# Designing a minibinder for a pilus formation protein domain

The target was the pilus formation protein N-terminal domain-containing protein from Pseudomonadota.

Target sequence: MLLPAAAQAQGTPRNFPESALRGKLVVTLPPHVTLNGKPDRLSPGARIHDTANLLVLSGGLVNQELVVNYVRDGHGLIHEVWILTPQEAALKRPVKPT

Starting binder: SEELVEEFMDELAEWFELFIAEIEEEAGENRESIEEFFEHFEDFQEKIEELVRQRLEQLPSEEEQRRIREFVREMWERNIDRFFRRARRELRRR

Modelled complex:
């Protein structure tokens, strides 16, 4: 869980928090998004990580369908998002079983 | 390059505008306690620091980096009064 994000730089899947869930995210008009086709919202200061684990602005992602792992904050808003590599999206074990 | 500097400045300004818009929404519905505001504000500070660090690594010139740091300071000064003014307004209304 506390493993560094360096895993993405070496071709292996990143380690994600156990609480992270898989979803399909579309940013509509920040902070508003859809998650799995349903309206949802990013928290203030939410972090979105690209496939190289670098921070990206939600405004640059508008209308792009993204396969992500995500975590909600204690208020129910999406607080942390990782845009997945194809390898991460294909792996069964790294995402939490549902 | 000057082009990258300007692009980053535009991105940073957009980031501040997004945060202000989100805080205004939360305050307008009285959904944000003073403690929640400071949590979100601290998260935003950390995000900006991380973003700046990542972007400065792409700028080879010390002068370009200084300009970005100076712009970040100006954006904080310009917007921080608005953050606190909005929070104080909501507390007075309750």
């Amino acid at each position: 869980m506390l493993l560094p994000a360096a895993a993405q730089a070496q071709g292996t899947p990143r380690n994600f928090p156990e609480s992270a869930l898989r979803g399909k995210l579309v940013v509509t008009l920040p902070p508003h998004v859809t998650l799995n086709g349903k309206p949802d919202r990013l928290s203030p200061g939410a972090r979105i990580h690209d496939t190289a684990n670098l921070l990206v602005l939600s405004g640059g992602l508008v209308n792009q369908e993204l396969v992500v792992n995500y975590v909600r904050d204690g208020h129910g808003l999406i607080h942390e998002v990782w845009i997945l590599t194809p390898q991460e999206a294909a792996l069964k074990r790294p995402v939490k079983p549902t | 390059s000057e082009e990258l500097v300007e692009e980053f400045m535009d991105e940073l300004a957009e980031w501040f505008e997004l945060f202000i818009a989100e805080i205004e929404e939360e305050a307008g519905e009285n959904r944000e306690s003073i403690e929640e505001f400071f949590e979100h504000f601290e998260d935003f500070q950390e995000k900006i620091e991380e973003l700046v660090r990542q972007r400065l690594e792409q700028l080879p010139s010390e002068e370009e980096q200084r300009r970005i740091r100076e712009f970040v300071r100006e954006m904080w000064e310009r917007n921080i009064d608005r953050f606190f003014r909005r929070a104080r307004r909501e507390l007075r209304r309750r």

All structures and binding effects described here were computed, not measured.

1. The first substitution was I23Q, in the binder's first helix, where isoleucine lay against the target's loop residue P44. In summary, predicted binding went down, and the starting design remained the reference. The mutant could not be placed reliably on the target. A polar amide was probably a poorer partner for the nonpolar proline ring.

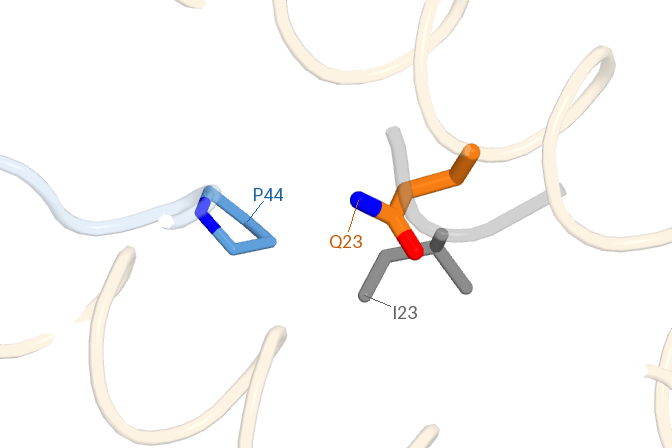
I23Q beside target P44, with the old side chain in gray, the new one in orange and target residues in blue. Only one of the repeated predictions is pictured each time, with dashes for its possible hydrogen bonds; some don't hold up in repeat predictions, and the text doesn't count them.

2. E11S shortened a first-helix glutamate that rested on the target's L57. Compared with the reference, its predicted binding was judged worse. No dependable binding arrangement emerged. Serine may have been too short to offer the leucine the surface that glutamate's carbon stem had supplied.

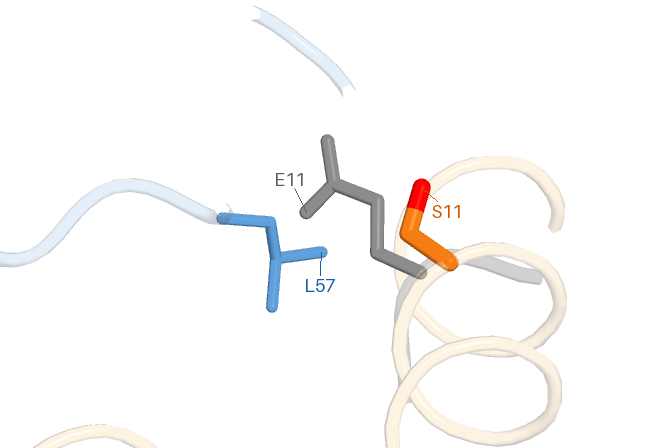
E11S near target L57, with the mutant laid onto the earlier design's pose.

3. This mutant combined E11D, E26Q, E36N and L51M. In the first helix, E11 touched the target's L57 and E26 formed a salt bridge with its R41. In the second, E36 hydrogen-bonded to target H75 and L51 lay against target L55. Basically, the set pushed predicted binding downward. Its position on the target was uncertain. Losing the charge opposite R41 was a plausible cost, but no single substitution could be blamed.

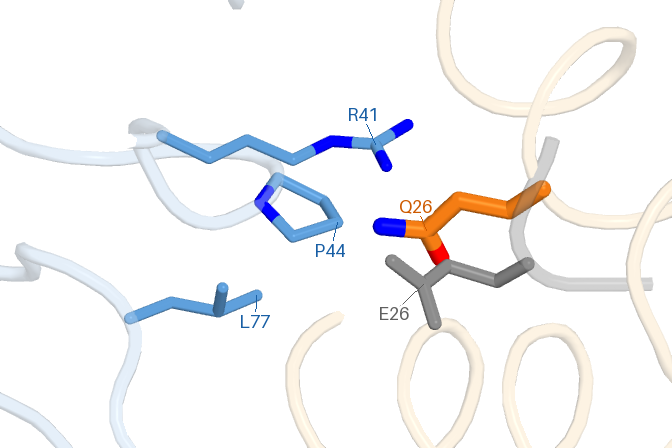
E26Q with target R41, P44 and L77.

4. H40Y enlarged a second-helix ring that sat against the target's P44. After this substitution, the binder was predicted to hold on more tightly, and it became the reference. Tyrosine kept the proline contact and added a hydrogen bond to target D73, while binder F19 and E25 picked up contacts with target G45 and P31. Tyrosine likely suited the spot because its ring could cover the proline while its hydroxyl reached the aspartate.

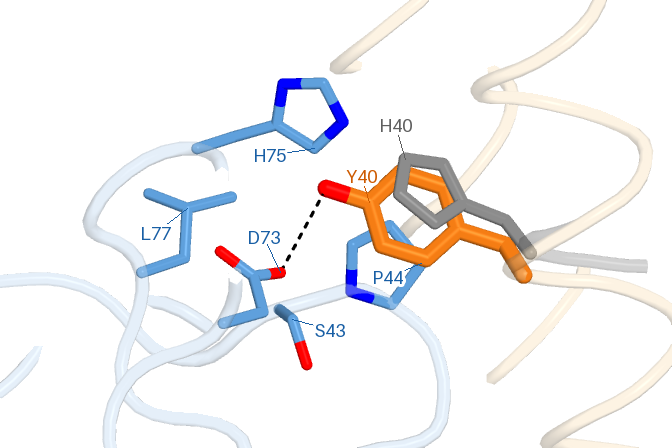
H40Y among target S43, P44, D73, H75 and L77.

5. Next came L18V, E46D, K47Q and E50Y together. Binder L18 only grazed target P30, L57 and S58. Binder E46 and E50 both formed salt bridges with target R47, and E50 also touched target L55. Binder K47 lay along target G45 and R47 and hydrogen-bonded to the backbone of G45 and A46. The computed direction was sharply downward. The mutant had no trustworthy placement. Disturbing several partners of R47 at once may have been costly, though their effects could not be separated.

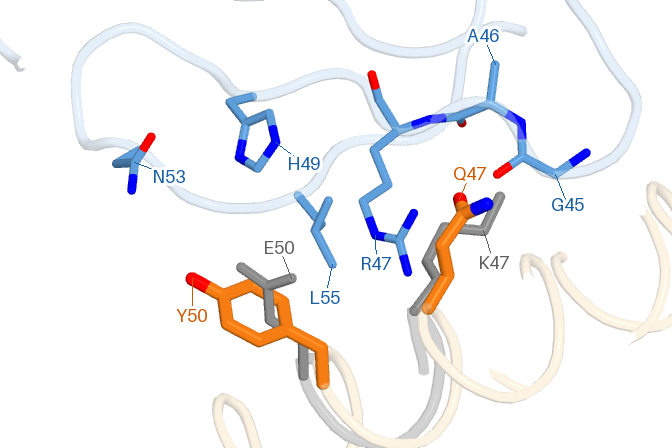
K47Q and E50Y laid onto the earlier design's pose, with target G45, A46, R47, H49, N53 and L55.

6. E36R reversed the charge of a second-helix residue that leaned on the target's H75. Set against the reference, its predicted binding was better, and it was carried forward. Arginine still leaned on H75, binder E39 gained a hydrogen bond to that histidine, and binder Y40 reached target H79, although binder E25 and K47 lost some contacts. Arginine may have helped position its neighbors, or eased repulsion on this very acidic binder.

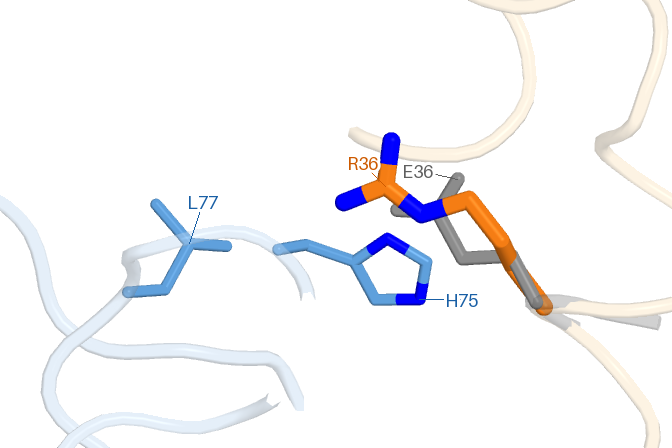
E36R beside target H75 and L77.

7. W15M was paired with E50Y. The first-helix tryptophan spread across target L55, V56 and L57, while the glutamate touched L55. Together, they drove predicted binding far down. Methionine reached only L57, tyrosine stayed on L55, and binder D43 lost its salt bridge and backbone hydrogen bond to target R47. Either substitution could have been responsible, although E50Y had now appeared in two mutants with large predicted losses.

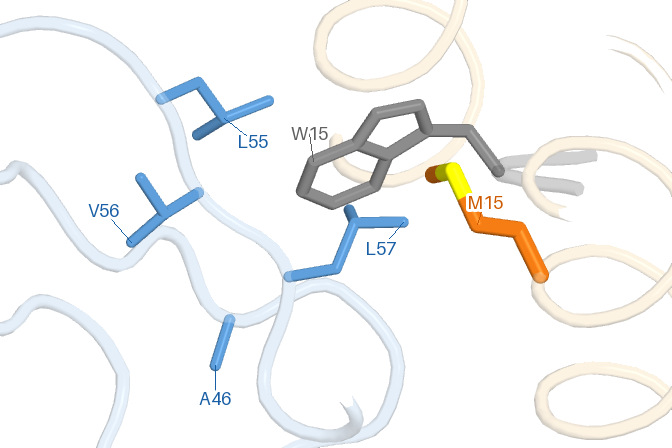
W15M with target A46, L55, V56 and L57.

8. W15E and K47M replaced that same tryptophan on target L55, V56 and L57, and the lysine that touched target G45 and R47 and hydrogen-bonded to the G45 backbone. With both in place, the modelled grip was tighter, and this became the reference. E15 touched only L57 and M47 only R47, while binder L18, E22 and F44 gained contacts with target P30, P31 and G45, respectively. Methionine plausibly removed repulsion from the arginine while keeping a long chain against it, but the credit belonged to the pair.

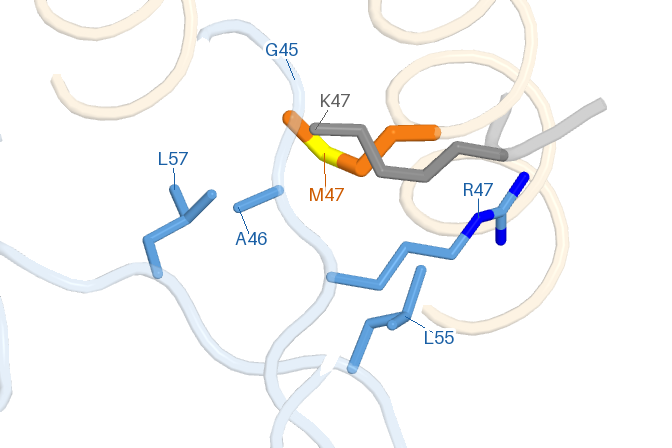
K47M with target G45, A46, R47, L55 and L57.

9. E22Q neutralized a first-helix glutamate lying against the target's P31 and P44. The net effect on predicted binding was essentially none, so the reference stayed. Glutamine kept both proline contacts and added a hydrogen bond to the backbone of target L42, but binder E46 lost its salt bridge to target R47. The gain and loss may have offset each other.

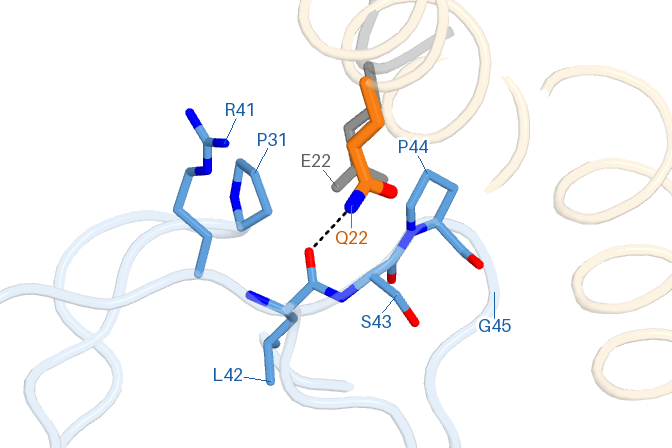
E22Q with target P31, R41, L42, S43, P44 and G45.

10. Q54F replaced a second-helix glutamine that nestled against target L54 and L55 and hydrogen-bonded to the L55 backbone. Its computed binding was judged far worse than the reference's. No convincing complex was obtained. Phenylalanine's side chain could not make that hydrogen bond, which suggested that nonpolar contact with the leucines was not enough.

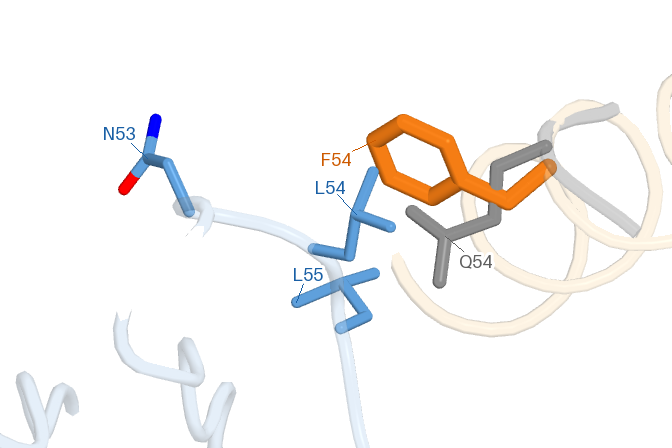
Q54F laid onto the earlier design's pose, near target N53, L54 and L55.

11. Q54L put a smaller nonpolar residue in place of the same glutamine, the partner of target L54 and L55. Put simply, it sent predicted binding steeply downward. The leucine touched L55 but lost both the contact with target L54 and the backbone hydrogen bond. Since leucine is close to glutamine in size, the missing amide seemed a likelier cause than bulk.

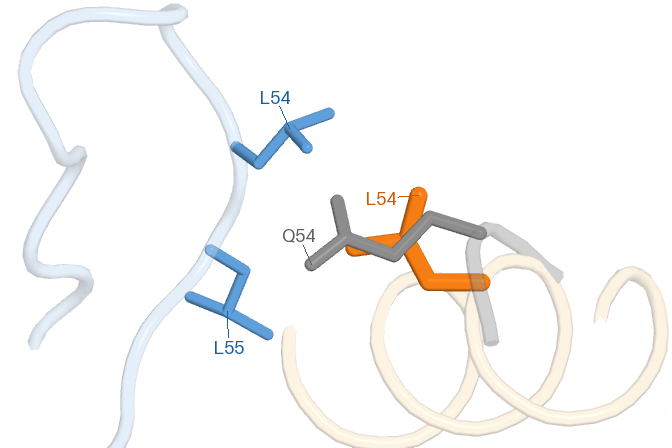
Q54L beside target L54 and L55.

12. E15L and Q54G changed the glutamate touching target L57 and the glutamine bound to the target's L54 and L55. Afterward, the binder was expected to hold on much more loosely than the reference. L15 still touched L57, but G54 made no lasting contact. Losing the glutamine again fit the result, and glycine also tends to destabilize helices, though E15L may have contributed.

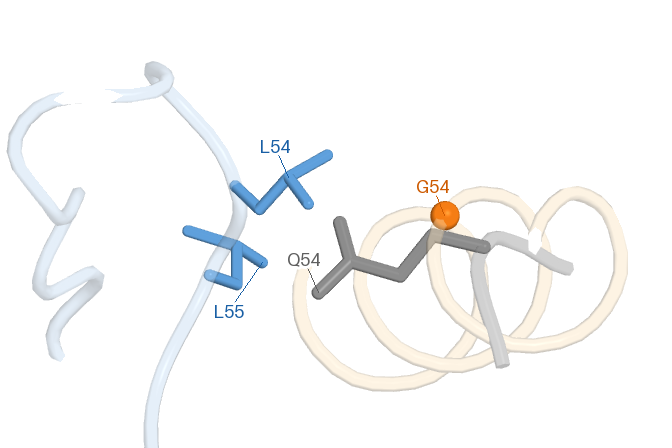
Q54G beside target L54 and L55.

13. F44A removed a second-helix aromatic ring that rested on the target's G45. The predicted direction for binding was strongly downward. Alanine hardly reached G45, and a new hydrogen bond from binder R36 to target H75 did not compensate. Glycine leaves its backbone open to a flat ring, so phenylalanine probably filled space that a methyl group could not. It may also have braced the binder's helices.

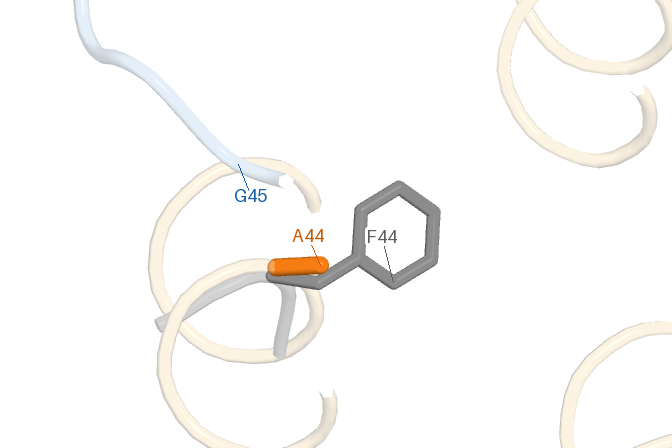
F44A opposite target G45.

14. E50W replaced the second-helix glutamate that formed a salt bridge with target R47 and touched target L55. Against the reference, its predicted binding came out far worse. The mutant could not be positioned with any certainty. Tryptophan removed the charge and added a bulky ring, as tyrosine had, and this time the substitution stood alone. Either feature could have mattered.

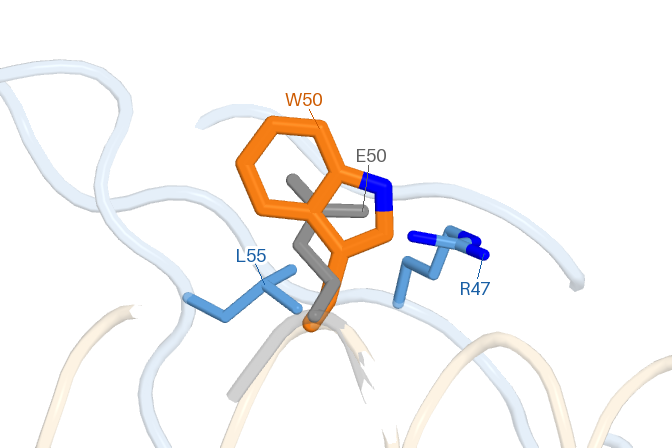
E50W laid onto the earlier design's pose, with target R47 and L55.

15. L18F enlarged the first-helix leucine that touched the target's P30. In effect, it moved predicted binding nowhere, and it was not kept. Phenylalanine also touched P30. Binder E15 gained a hydrogen bond to target S58, while binder Y40 and E46 lost their links to target D73 and R47. The site seemed to have room for a ring without rewarding it.

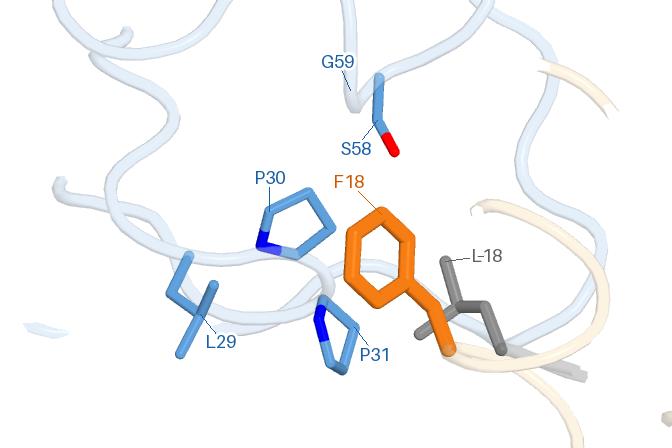
L18F with target L29, P30, P31, S58 and G59.

16. This mutant carried E25D, R36A, E50H and Q54I. Binder E25 and E50 formed salt bridges with target R41 and R47, respectively, and R36 leaned on target H75. Binder E50 also touched target L55, and Q54 held both that residue and target L54. With these changes, the modelled hold was far looser. The shorter D25 no longer engaged the target, A36 still touched H75, H50 kept only L55, and I54 kept only L54. The lost salt bridges and backbone hydrogen bond probably added up, in unknown shares.

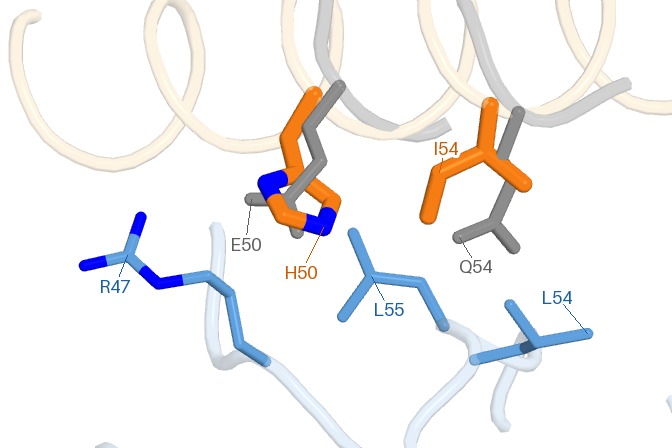
Q54I and E50H with target R47, L54 and L55.

17. E15L was then tried alone, replacing the glutamate against target L57. In short, predicted binding fell. Leucine kept that contact and binder E11 gained one with L57 too, so the contacts did not explain the decline. The loss was smaller than in mutant 12, suggesting that Q54G had added to the damage there.

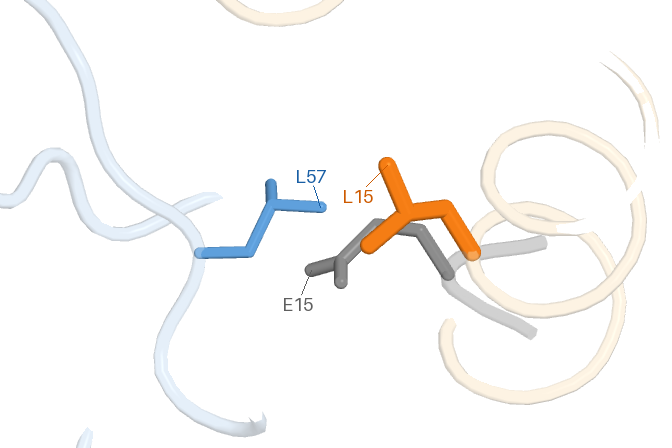
E15L beside target L57.

18. E6R, D10R, E22Q and D43A came together. In the first helix, E6 and D10 had no persistent target contacts, and E22 lay against target P31 and P44. In the second, D43 touched target H79. Predicted binding was judged better, and this mutant became the reference. Neither arginine engaged the target, and A43 only brushed target P44, G45 and H79. Q22 kept both prolines and hydrogen-bonded to the backbone of target L42 and S43. Binder E26 gained contacts with target P44 and L77, while binder E46 lost its salt bridge to R47. E22Q alone had been neutral, so the gain probably needed at least one companion, perhaps through the binder's reduced negative charge.

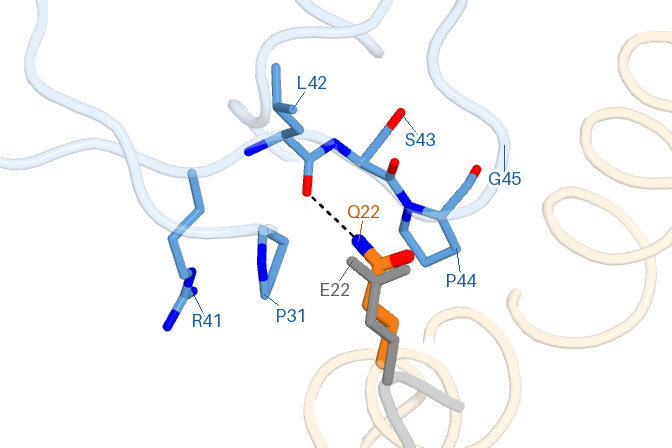
E22Q with target P31, R41, L42, S43, P44 and G45.

19. M47N shortened the second-helix methionine that lay along the target's R47. Basically, it pushed predicted binding a long way down. Asparagine still touched R47 and even added a hydrogen bond to the backbone of target A46. That bond apparently could not replace a longer nonpolar chain, and asparagine's poor fit in helices may have added to the cost.

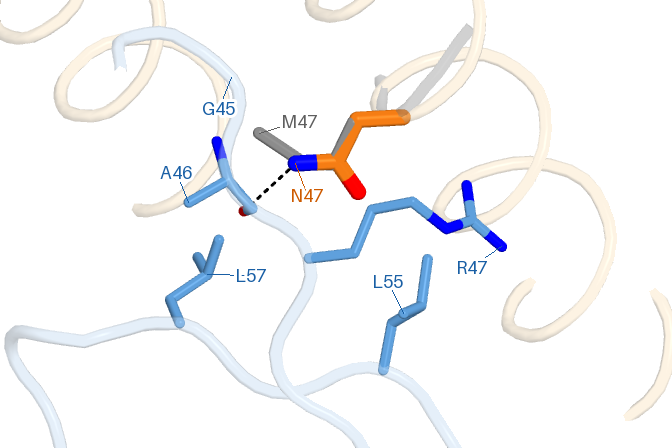
M47N with target G45, A46, R47, L55 and L57.

Mutant 18 was the best design overall, with a confidently modelled interface and far better predicted binding than the start. It carried E6R, D10R, W15E, E22Q, E36R, H40Y, D43A and K47M.

Final binder: SEELVREFMRELAEEFELFIAQIEEEAGENRESIERFFEYFEAFQEMIEELVRQRLEQLPSEEEQRRIREFVREMWERNIDRFFRRARRELRRR

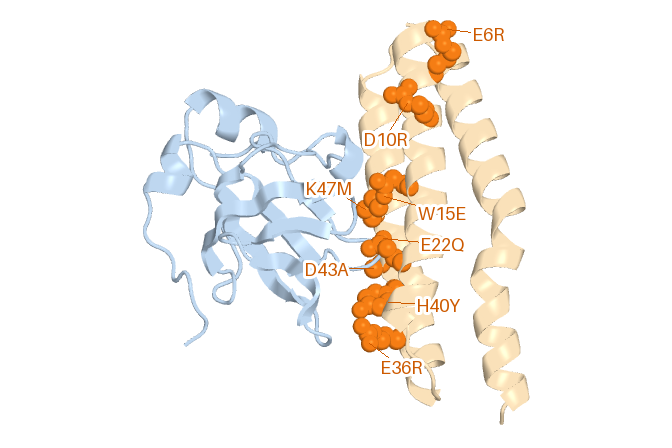
The final complex, with the target in pale blue, the binder in pale orange and side chains that differ from the start as orange spheres.

The predictions favored a binder that covered the target's P44 and G45 with nonpolar side chains: isoleucine at binder position 23, phenylalanine at 44, and tyrosine at 40, whose hydroxyl also reached target D73. Along target R47, they favored a long, uncharged methionine at 47 over a short asparagine, with glutamate nearby at 50. At target L54 and L55, they consistently preferred glutamine at binder position 54, which could both touch the leucines and bond to the backbone.

Around the edges, arginine was favored over glutamate at binder position 36, beside target H75, and glutamate over leucine at 15, beside target L57. Binder E25 and E26 paired with target R41, though neither was tested alone. Position 18 accepted leucine or phenylalanine, and position 22 glutamate or glutamine.

The predictions argued against a polar amide at 23, trimming position 11 or 44, rings at 50, and nonpolar residues or glycine at 54. An added hydrogen bond did not by itself ensure better predicted binding. It accompanied a gain when, as with Y40, the existing nonpolar contact was kept and well suited to the new side chain.